Q: What is the target, and where does the binder sit on it?

A: It is a C-type lysozyme inhibitor domain-containing protein from Rhodobacterales. The binder, a nanobody, covers strands and loops where acidic side chains mix with aromatic ones. Every structure and binding outcome here is computed, not measured.

Q: The target sequence is: MCRLILTLIFLTTPLGATPVDGVYDGFDCTAPVSDQRVMIQGDQLIYYESSCRLTDPQTVEGWEGATLYWANCRGEGQDWRERTLLMTRMGGDLIVIGDGWAERYAPCLNQQQGAD

The starting nanobody is: EVQLVESGGGLVQPGGSLRLSCAASGFTVSHYAMAWFRQAPGKEREGVSGINSGDGYTYYADSVKGRFTISSDNAKNTVYLQMNSLRPEDTAVYYCARARHQGVITLEPNNFRYWGKGTLVTVSS

Computed backbone of the complex, before any changes:
Amino acid sequence: MCRLILTLIFLTTPLGATPVDGVYDGFDCTAPVSDQRVMIQGDQLIYYESSCRLTDPQTVEGWEGATLYWANCRGEGQDWRERTLLMTRMGGDLIVIGDGWAERYAPCLNQQQGAD
Amino acid sequence: EVQLVESGGGLVQPGGSLRLSCAASGFTVSHYAMAWFRQAPGKEREGVSGINSGDGYTYYADSVKGRFTISSDNAKNTVYLQMNSLRPEDTAVYYCARARHQGVITLEPNNFRYWGKGTLVTVSS
Repeated sequence: MCRLILTLIFLTTPLGATPVDGVYDGFDCTAPVSDQRVMIQGDQLIYYESSCRLTDPQTVEGWEGATLYWANCRGEGQDWRERTLLMTRMGGDLIVIGDGWAERYAPCLNQQQGAD
Repeated sequence: EVQLVESGGGLVQPGGSLRLSCAASGFTVSHYAMAWFRQAPGKEREGVSGINSGDGYTYYADSVKGRFTISSDNAKNTVYLQMNSLRPEDTAVYYCARARHQGVITLEPNNFRYWGKGTLVTVSS
């Protein structure tokens, strides 16, 4: 008498744009060591001197590729928390914006970079 | 370890000149926004001049425009402040600072994480 209804479990991705995982650099991806090397790995934004866990993602309507986070950061014996906007643009550049500052990083791809 | 060491301060008469130096270690100067701040007795620390990474865009407080020049020597990993036509109101402790970031929009102290210990400039007649 009881019919087993097969319920599809929907695996949903988090809403909003997530940053594209990868390695980025502000000046020269071909350098073996760079203090402008940045890595995005899941919810981790990893700088040369610090790392941040990105939480509370908020998308911006009409702004594809832009997501606002709280960045929970640690480096050189300090902890801090700041609002951080991450945006990708055509060509794959990573734009990072905070209160009164901005940074741009090129993706470190194993092509289109010349000496890679 | 990031270190910033200012030098070149001293006593000078009005209309004189000084060049301040900021020797940096533990990072590459041209990869970060660098700035000079100053603090006179009883006043808040204020931005004087900055230089952003990349094309080296420079900017100045209105009170020092035309008199002060920020520059860097990347081979020496050093930032300079050339101060000309000095006035008594330029008397302050001058600080070199590095942001965490490649560029800053304003010279707000909160955007600068690393600071030198300062060098005293006294302009008196």

Numbering sequentially along each chain, how do they meet?

A: In the binder's CDR1, His31 and Tyr32 lie against target Asp35. In its CDR3, Arg98 and Arg100 form salt bridges with target Glu49 and Glu82, while Gly103 and Ile105 make backbone hydrogen bonds with target Ala102 and Gly100.

Q: Each candidate alters the incumbent, the best design so far. What does R100Y/N111Y do?

A: It underperforms in silico, and the starting design stays. Binder Arg100 had packed on target Trp80 besides pairing with Glu82, whereas binder Asn111 only grazed the target. The candidate has no reliable pose, so the cause is uncertain.

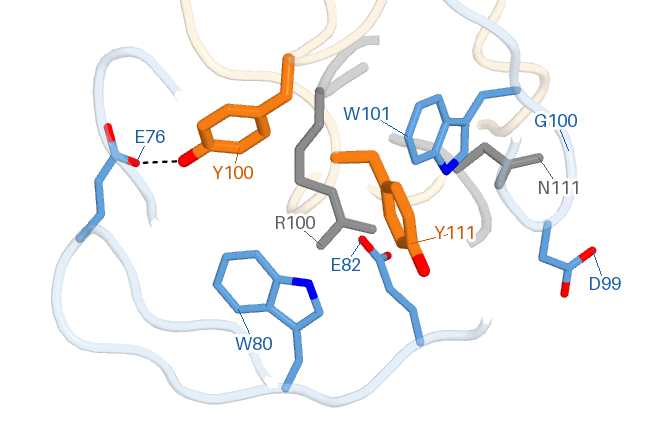
R100Y/N111Y near target Trp80, Glu82 and Asp99, with old side chains gray, new ones orange and target residues blue. Each close-up shows one of several predicted models, with close polar atoms joined by dashes; the text follows the consensus of the predictions, so the two can differ.

Q: What about G103H/T106W?

A: Computed binding goes up sharply, making this the incumbent. Binder His103 trades glycine's backbone bond to target Ala102 for packing and hydrogen bonds with Glu103. Binder Trp106 packs on target Asp99 and Gly100, where threonine hardly reached. Both larger rings plausibly cover unused surface, though their shares cannot be separated.

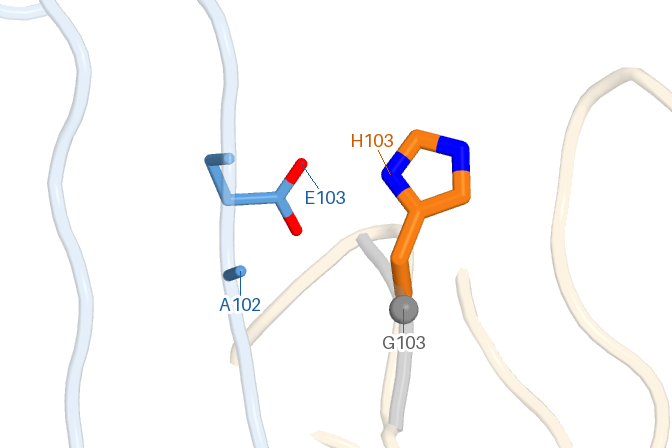
G103H beside target Ala102 and Glu103.

Q: And Q102G/I105G?

A: This candidate underperforms in silico. Both CDR3 positions keep their backbone bonds, but binder residue 102 loses its packing on target Phe27, Gln36 and Glu103, and residue 105 its packing on Gly100 and Trp101. Glycine probably leaves that surface uncovered and loosens the loop.

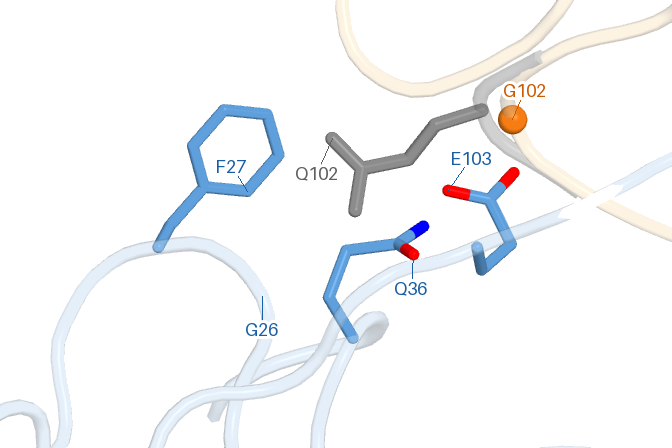
Q102G near target Phe27, Gln36 and Glu103.

Q: How does Q102R/H103R/Y114I fare?

A: Computed binding goes down steeply. Binder Arg102 gains a salt bridge with target Glu103 but leaves Phe27, and binder Arg103 keeps only a backbone bond. Binder Ile114 loses the tyrosine's hydrogen bonds to target Glu49 and Glu76. Added positive charge apparently cannot make up for the lost fit.

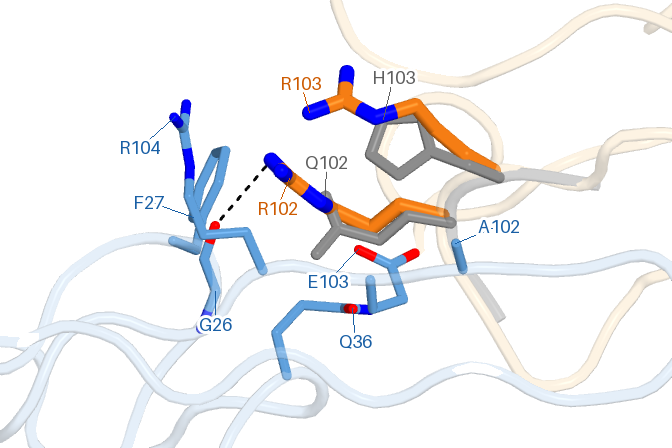
Q102R/H103R near target Phe27, Gln36 and Glu103.

Q: What happens with Q102Y/R113Q?

A: It underperforms in silico by a wide margin. Binder Tyr102 packs on target Gln36, Glu103 and Tyr105, giving up Phe27 and the hydrogen bond to Gln36, while binder His103 stops packing on Glu103. Position 113 only brushes the target before and after, so the blame is hard to assign.

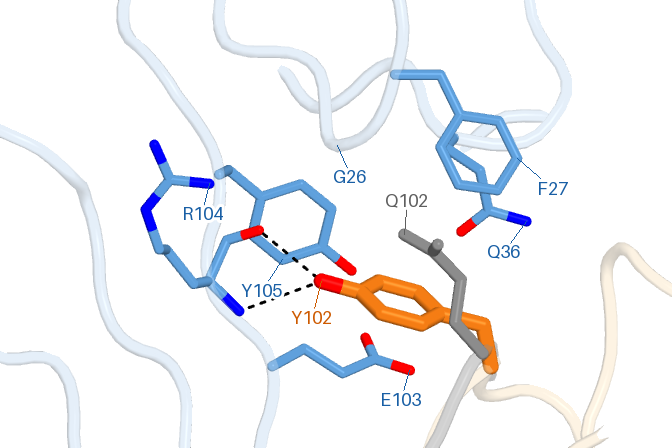
Q102Y among target Phe27, Gln36, Glu103 and Tyr105.

Q: And I105N/R113S?

A: Computed binding goes down a long way. Binder Ile105 had packed on target Gly100 and Trp101, which polar asparagine may suit less well, and binder Arg113 had only glancing contacts. With no dependable pose, that explanation is tentative.

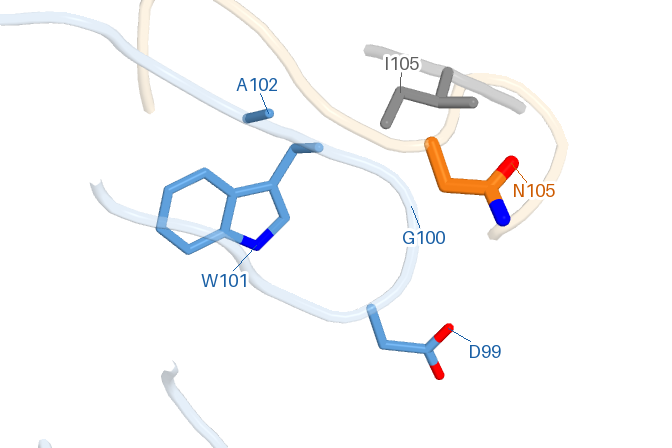
I105N, laid onto the incumbent's pose, near target Gly100 and Trp101.

Q: What comes of Y32M/R113Q?

A: The candidate heavily underperforms in silico. Binder Tyr32 had packed and hydrogen-bonded with target Asp35; methionine, with neither ring nor hydroxyl, scarcely reaches it. Binder Gln113 packs on target Glu76, but the salt bridge to Glu82 and the hydrogen bond from binder Gln102 to target Gln36 disappear.

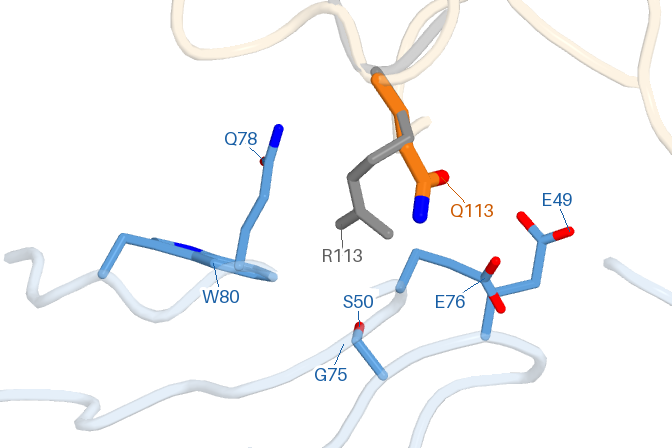
R113Q near target Glu76, Gln78 and Trp80.

Q: How about Y32L/W106Y?

A: There is a large drop in computed binding. Binder Tyr106 keeps the packing on target Asp99 and Gly100 and adds hydrogen bonds to both, but binder Leu32 has no lasting contact. Losing tyrosine's hold on target Asp35 is the likelier cause, although neither change is tested alone.

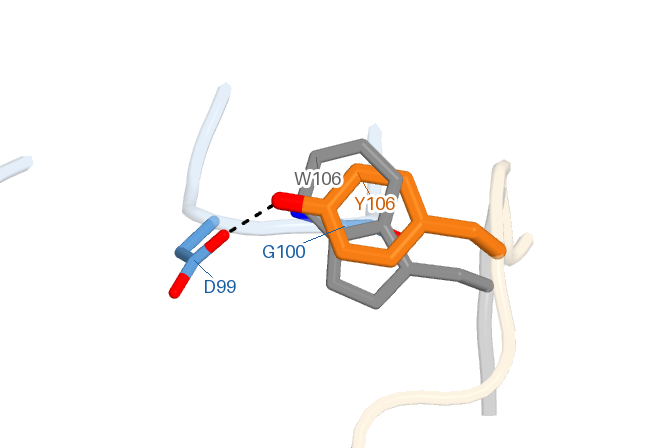
W106Y beside target Asp99 and Gly100.

Q: What does H31T/W106D give?

A: It underperforms badly in silico. Binder Thr31 still meets target Phe27 and Gln36 but loses histidine's contacts with Asp35. Binder Asp106 gives up the tryptophan's packing and may be repelled by target Asp99. Binder Arg100 also lets go of target Trp80 and Glu82.

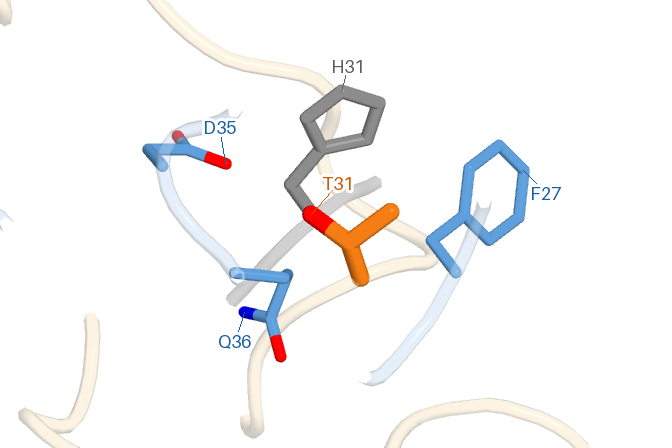
H31T near target Phe27, Asp35 and Gln36.

Q: And H31N/N111Y?

A: Down goes computed binding, by a large amount. In the incumbent, binder His31 packs on target Phe27 and hydrogen-bonds to Asp35, and binder Asn111 bonds to the backbone of target Asp99. No trustworthy pose emerges to show what replaces these contacts.

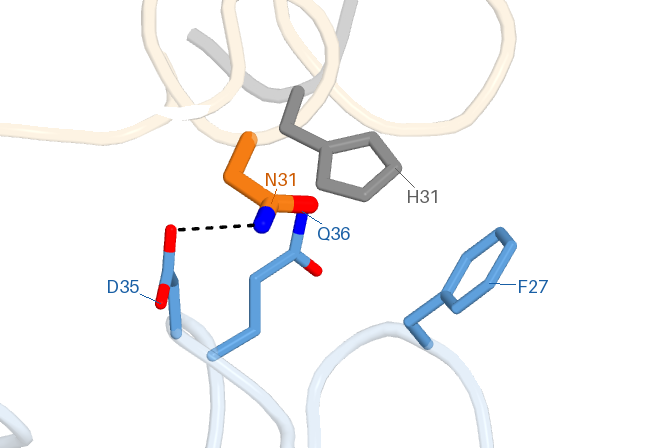
H31N near target Phe27, Asp35 and Gln36.

Q: What about I105V/Y114W?

A: It underperforms in silico. The shorter binder Val105 keeps target Gly100 but no longer packs on Trp101. Binder Trp114 rests on target Glu76, without the tyrosine's hydrogen bonds to Glu49 and Glu76. Either loss could matter.

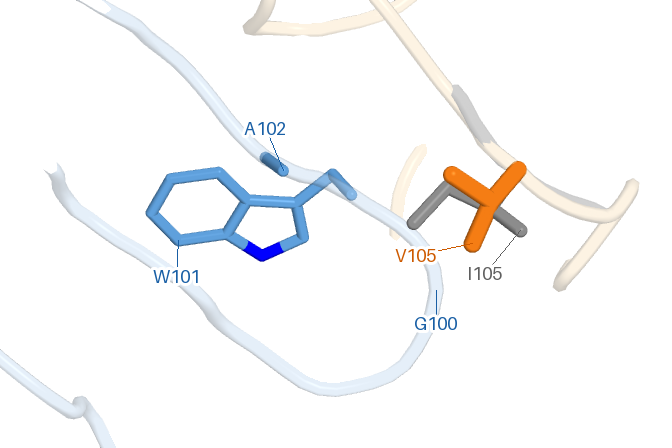
I105V beside target Gly100 and Trp101.

Q: How does V29F/Q102Y/I105F do?

A: It outperforms the incumbent in silico and replaces it. Binder Phe105 packs on target Trp101 and Ala102, and this time binder Tyr102 lies on target Phe27, so ring-against-ring packing may help. Binder Trp106 also gains a hydrogen bond to target Asp99. Binder position 29 has no stable contact before or after, and no change can be credited singly.

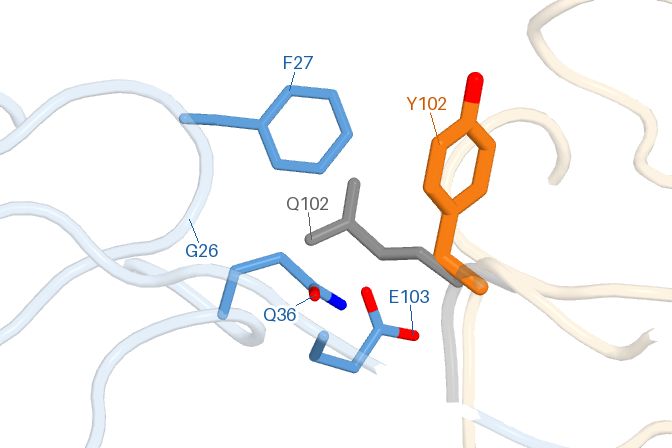
Q102Y near target Phe27, Gln36 and Glu103.

Q: And A33F/R113S?

A: Computed binding goes up, and both changes are carried forward. In the incumbent, binder Arg113 packed on target Glu76 and Trp80 and bonded to Gln78; the small serine hydrogen-bonds to Glu76 and, through its backbone, to Gln78. Binder position 33 stays clear of the target, and the salt bridge to Glu82 is lost, so the contacts do not fully explain the gain.

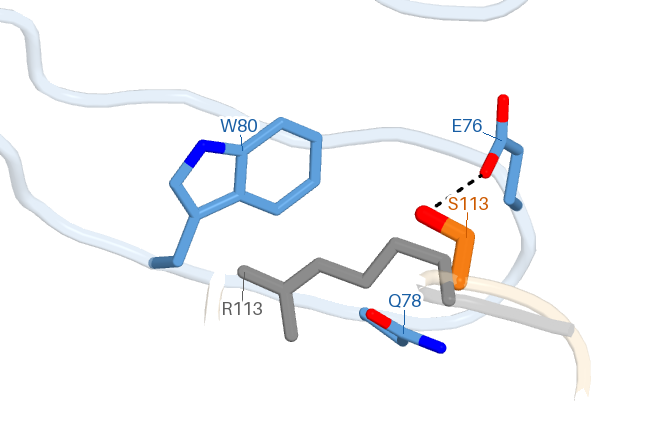
R113S near target Glu76, Gln78 and Trp80.

Q: What does H103L/V104T do?

A: The pair underperforms in silico. Binder Leu103 keeps the backbone bonds and packs on target Ala102, but loses histidine's packing and side-chain hydrogen bond with Glu103. Binder position 104 is peripheral either way, which suggests the loss of a polar partner for that glutamate matters more.

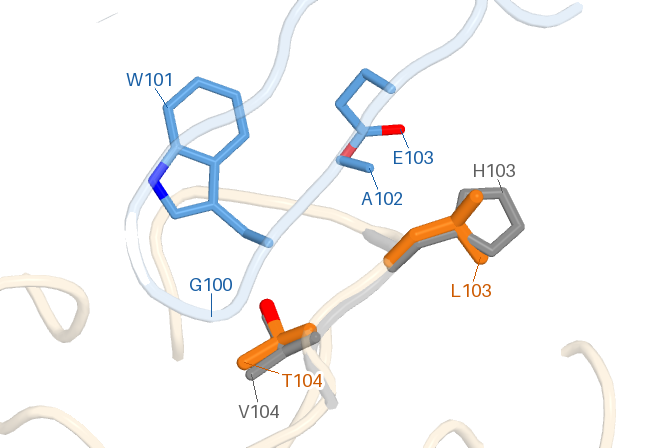
H103L/V104T along target Gly100, Trp101, Ala102 and Glu103.

Q: How about Y102H/F105R/W106T?

A: Computed binding goes down markedly, and the pose shifts. Binder His102 moves from target Phe27 to Asp35 and Gln36, binder Arg105 keeps only its backbone bond, and binder Thr106 loses target Asp99. CDR1 sheds contacts too, suggesting that the three large rings together help seat the nanobody.

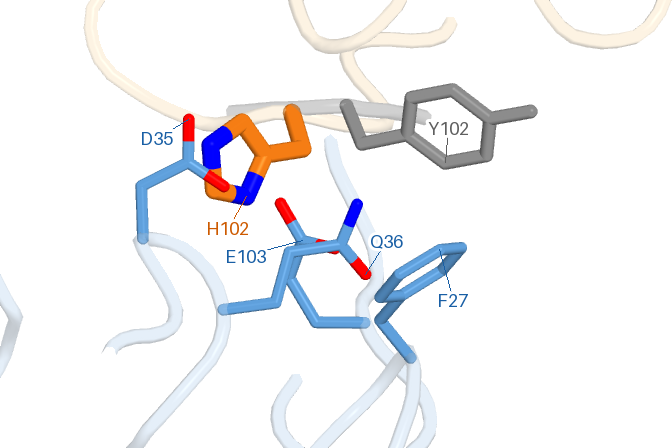
Y102H near target Phe27, Asp35 and Gln36.

Q: And H31F/N111R/Y114F?

A: It underperforms greatly in silico. Phenylalanine cannot supply binder His31's side-chain hydrogen bond to target Asp35. Binder Asn111 had bonded to the backbone of target Asp99, and binder Tyr114 had packed on Glu76. The candidate's pose is too uncertain to say which change hurts.

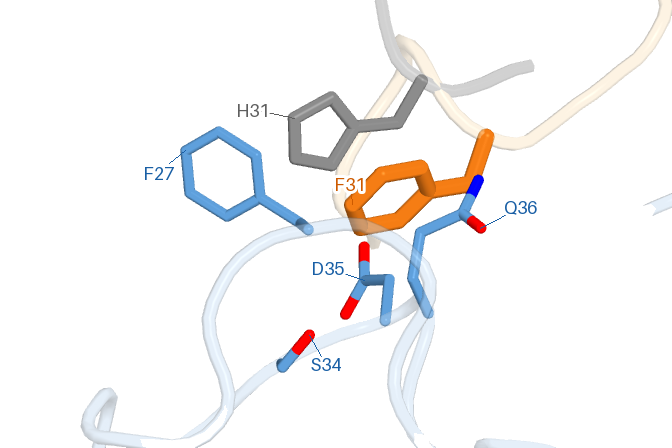
H31F near target Phe27, Asp35 and Gln36.

Q: Which design is best overall?

A: The one carrying V29F/A33F/Q102Y/G103H/I105F/T106W/R113S, which far outperforms the start in silico and has a confidently predicted interface.

Its sequence is: EVQLVESGGGLVQPGGSLRLSCAASGFTFSHYFMAWFRQAPGKEREGVSGINSGDGYTYYADSVKGRFTISSDNAKNTVYLQMNSLRPEDTAVYYCARARHYHVFWLEPNNFSYWGKGTLVTVSS

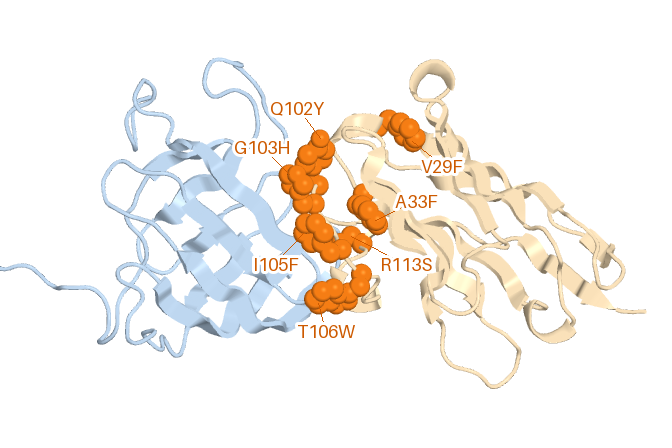
The whole final complex, with the target pale blue, the binder pale orange and side chains that differ from the start as orange spheres.

Q: What does this target want from a binder?

A: The predictions favor a CDR3 that makes backbone hydrogen bonds along target Gly100 to Glu103 and covers the surroundings with rings. That means binder His103 as a polar partner for target Glu103, Phe105 on target Trp101, Trp106 over target Asp99 and Gly100, and, in that company, Tyr102 on target Phe27.

They also favor keeping binder His31 and Tyr32, which both pack and hydrogen-bond with target Asp35. Around this core, binder Arg98 pairs with target Glu49, Arg100 lies on target Trp80, Asn111 bonds to the backbone of target Asp99, and Ser113 and Tyr114 meet target Glu76.

They disfavor smaller or polar side chains at binder position 105, nonpolar replacements at 31 and 32, bulky ones at 111, an acid at 106, and arginines added simply because the site is acidic. Since changes always come in groups, each single-position preference remains an inference.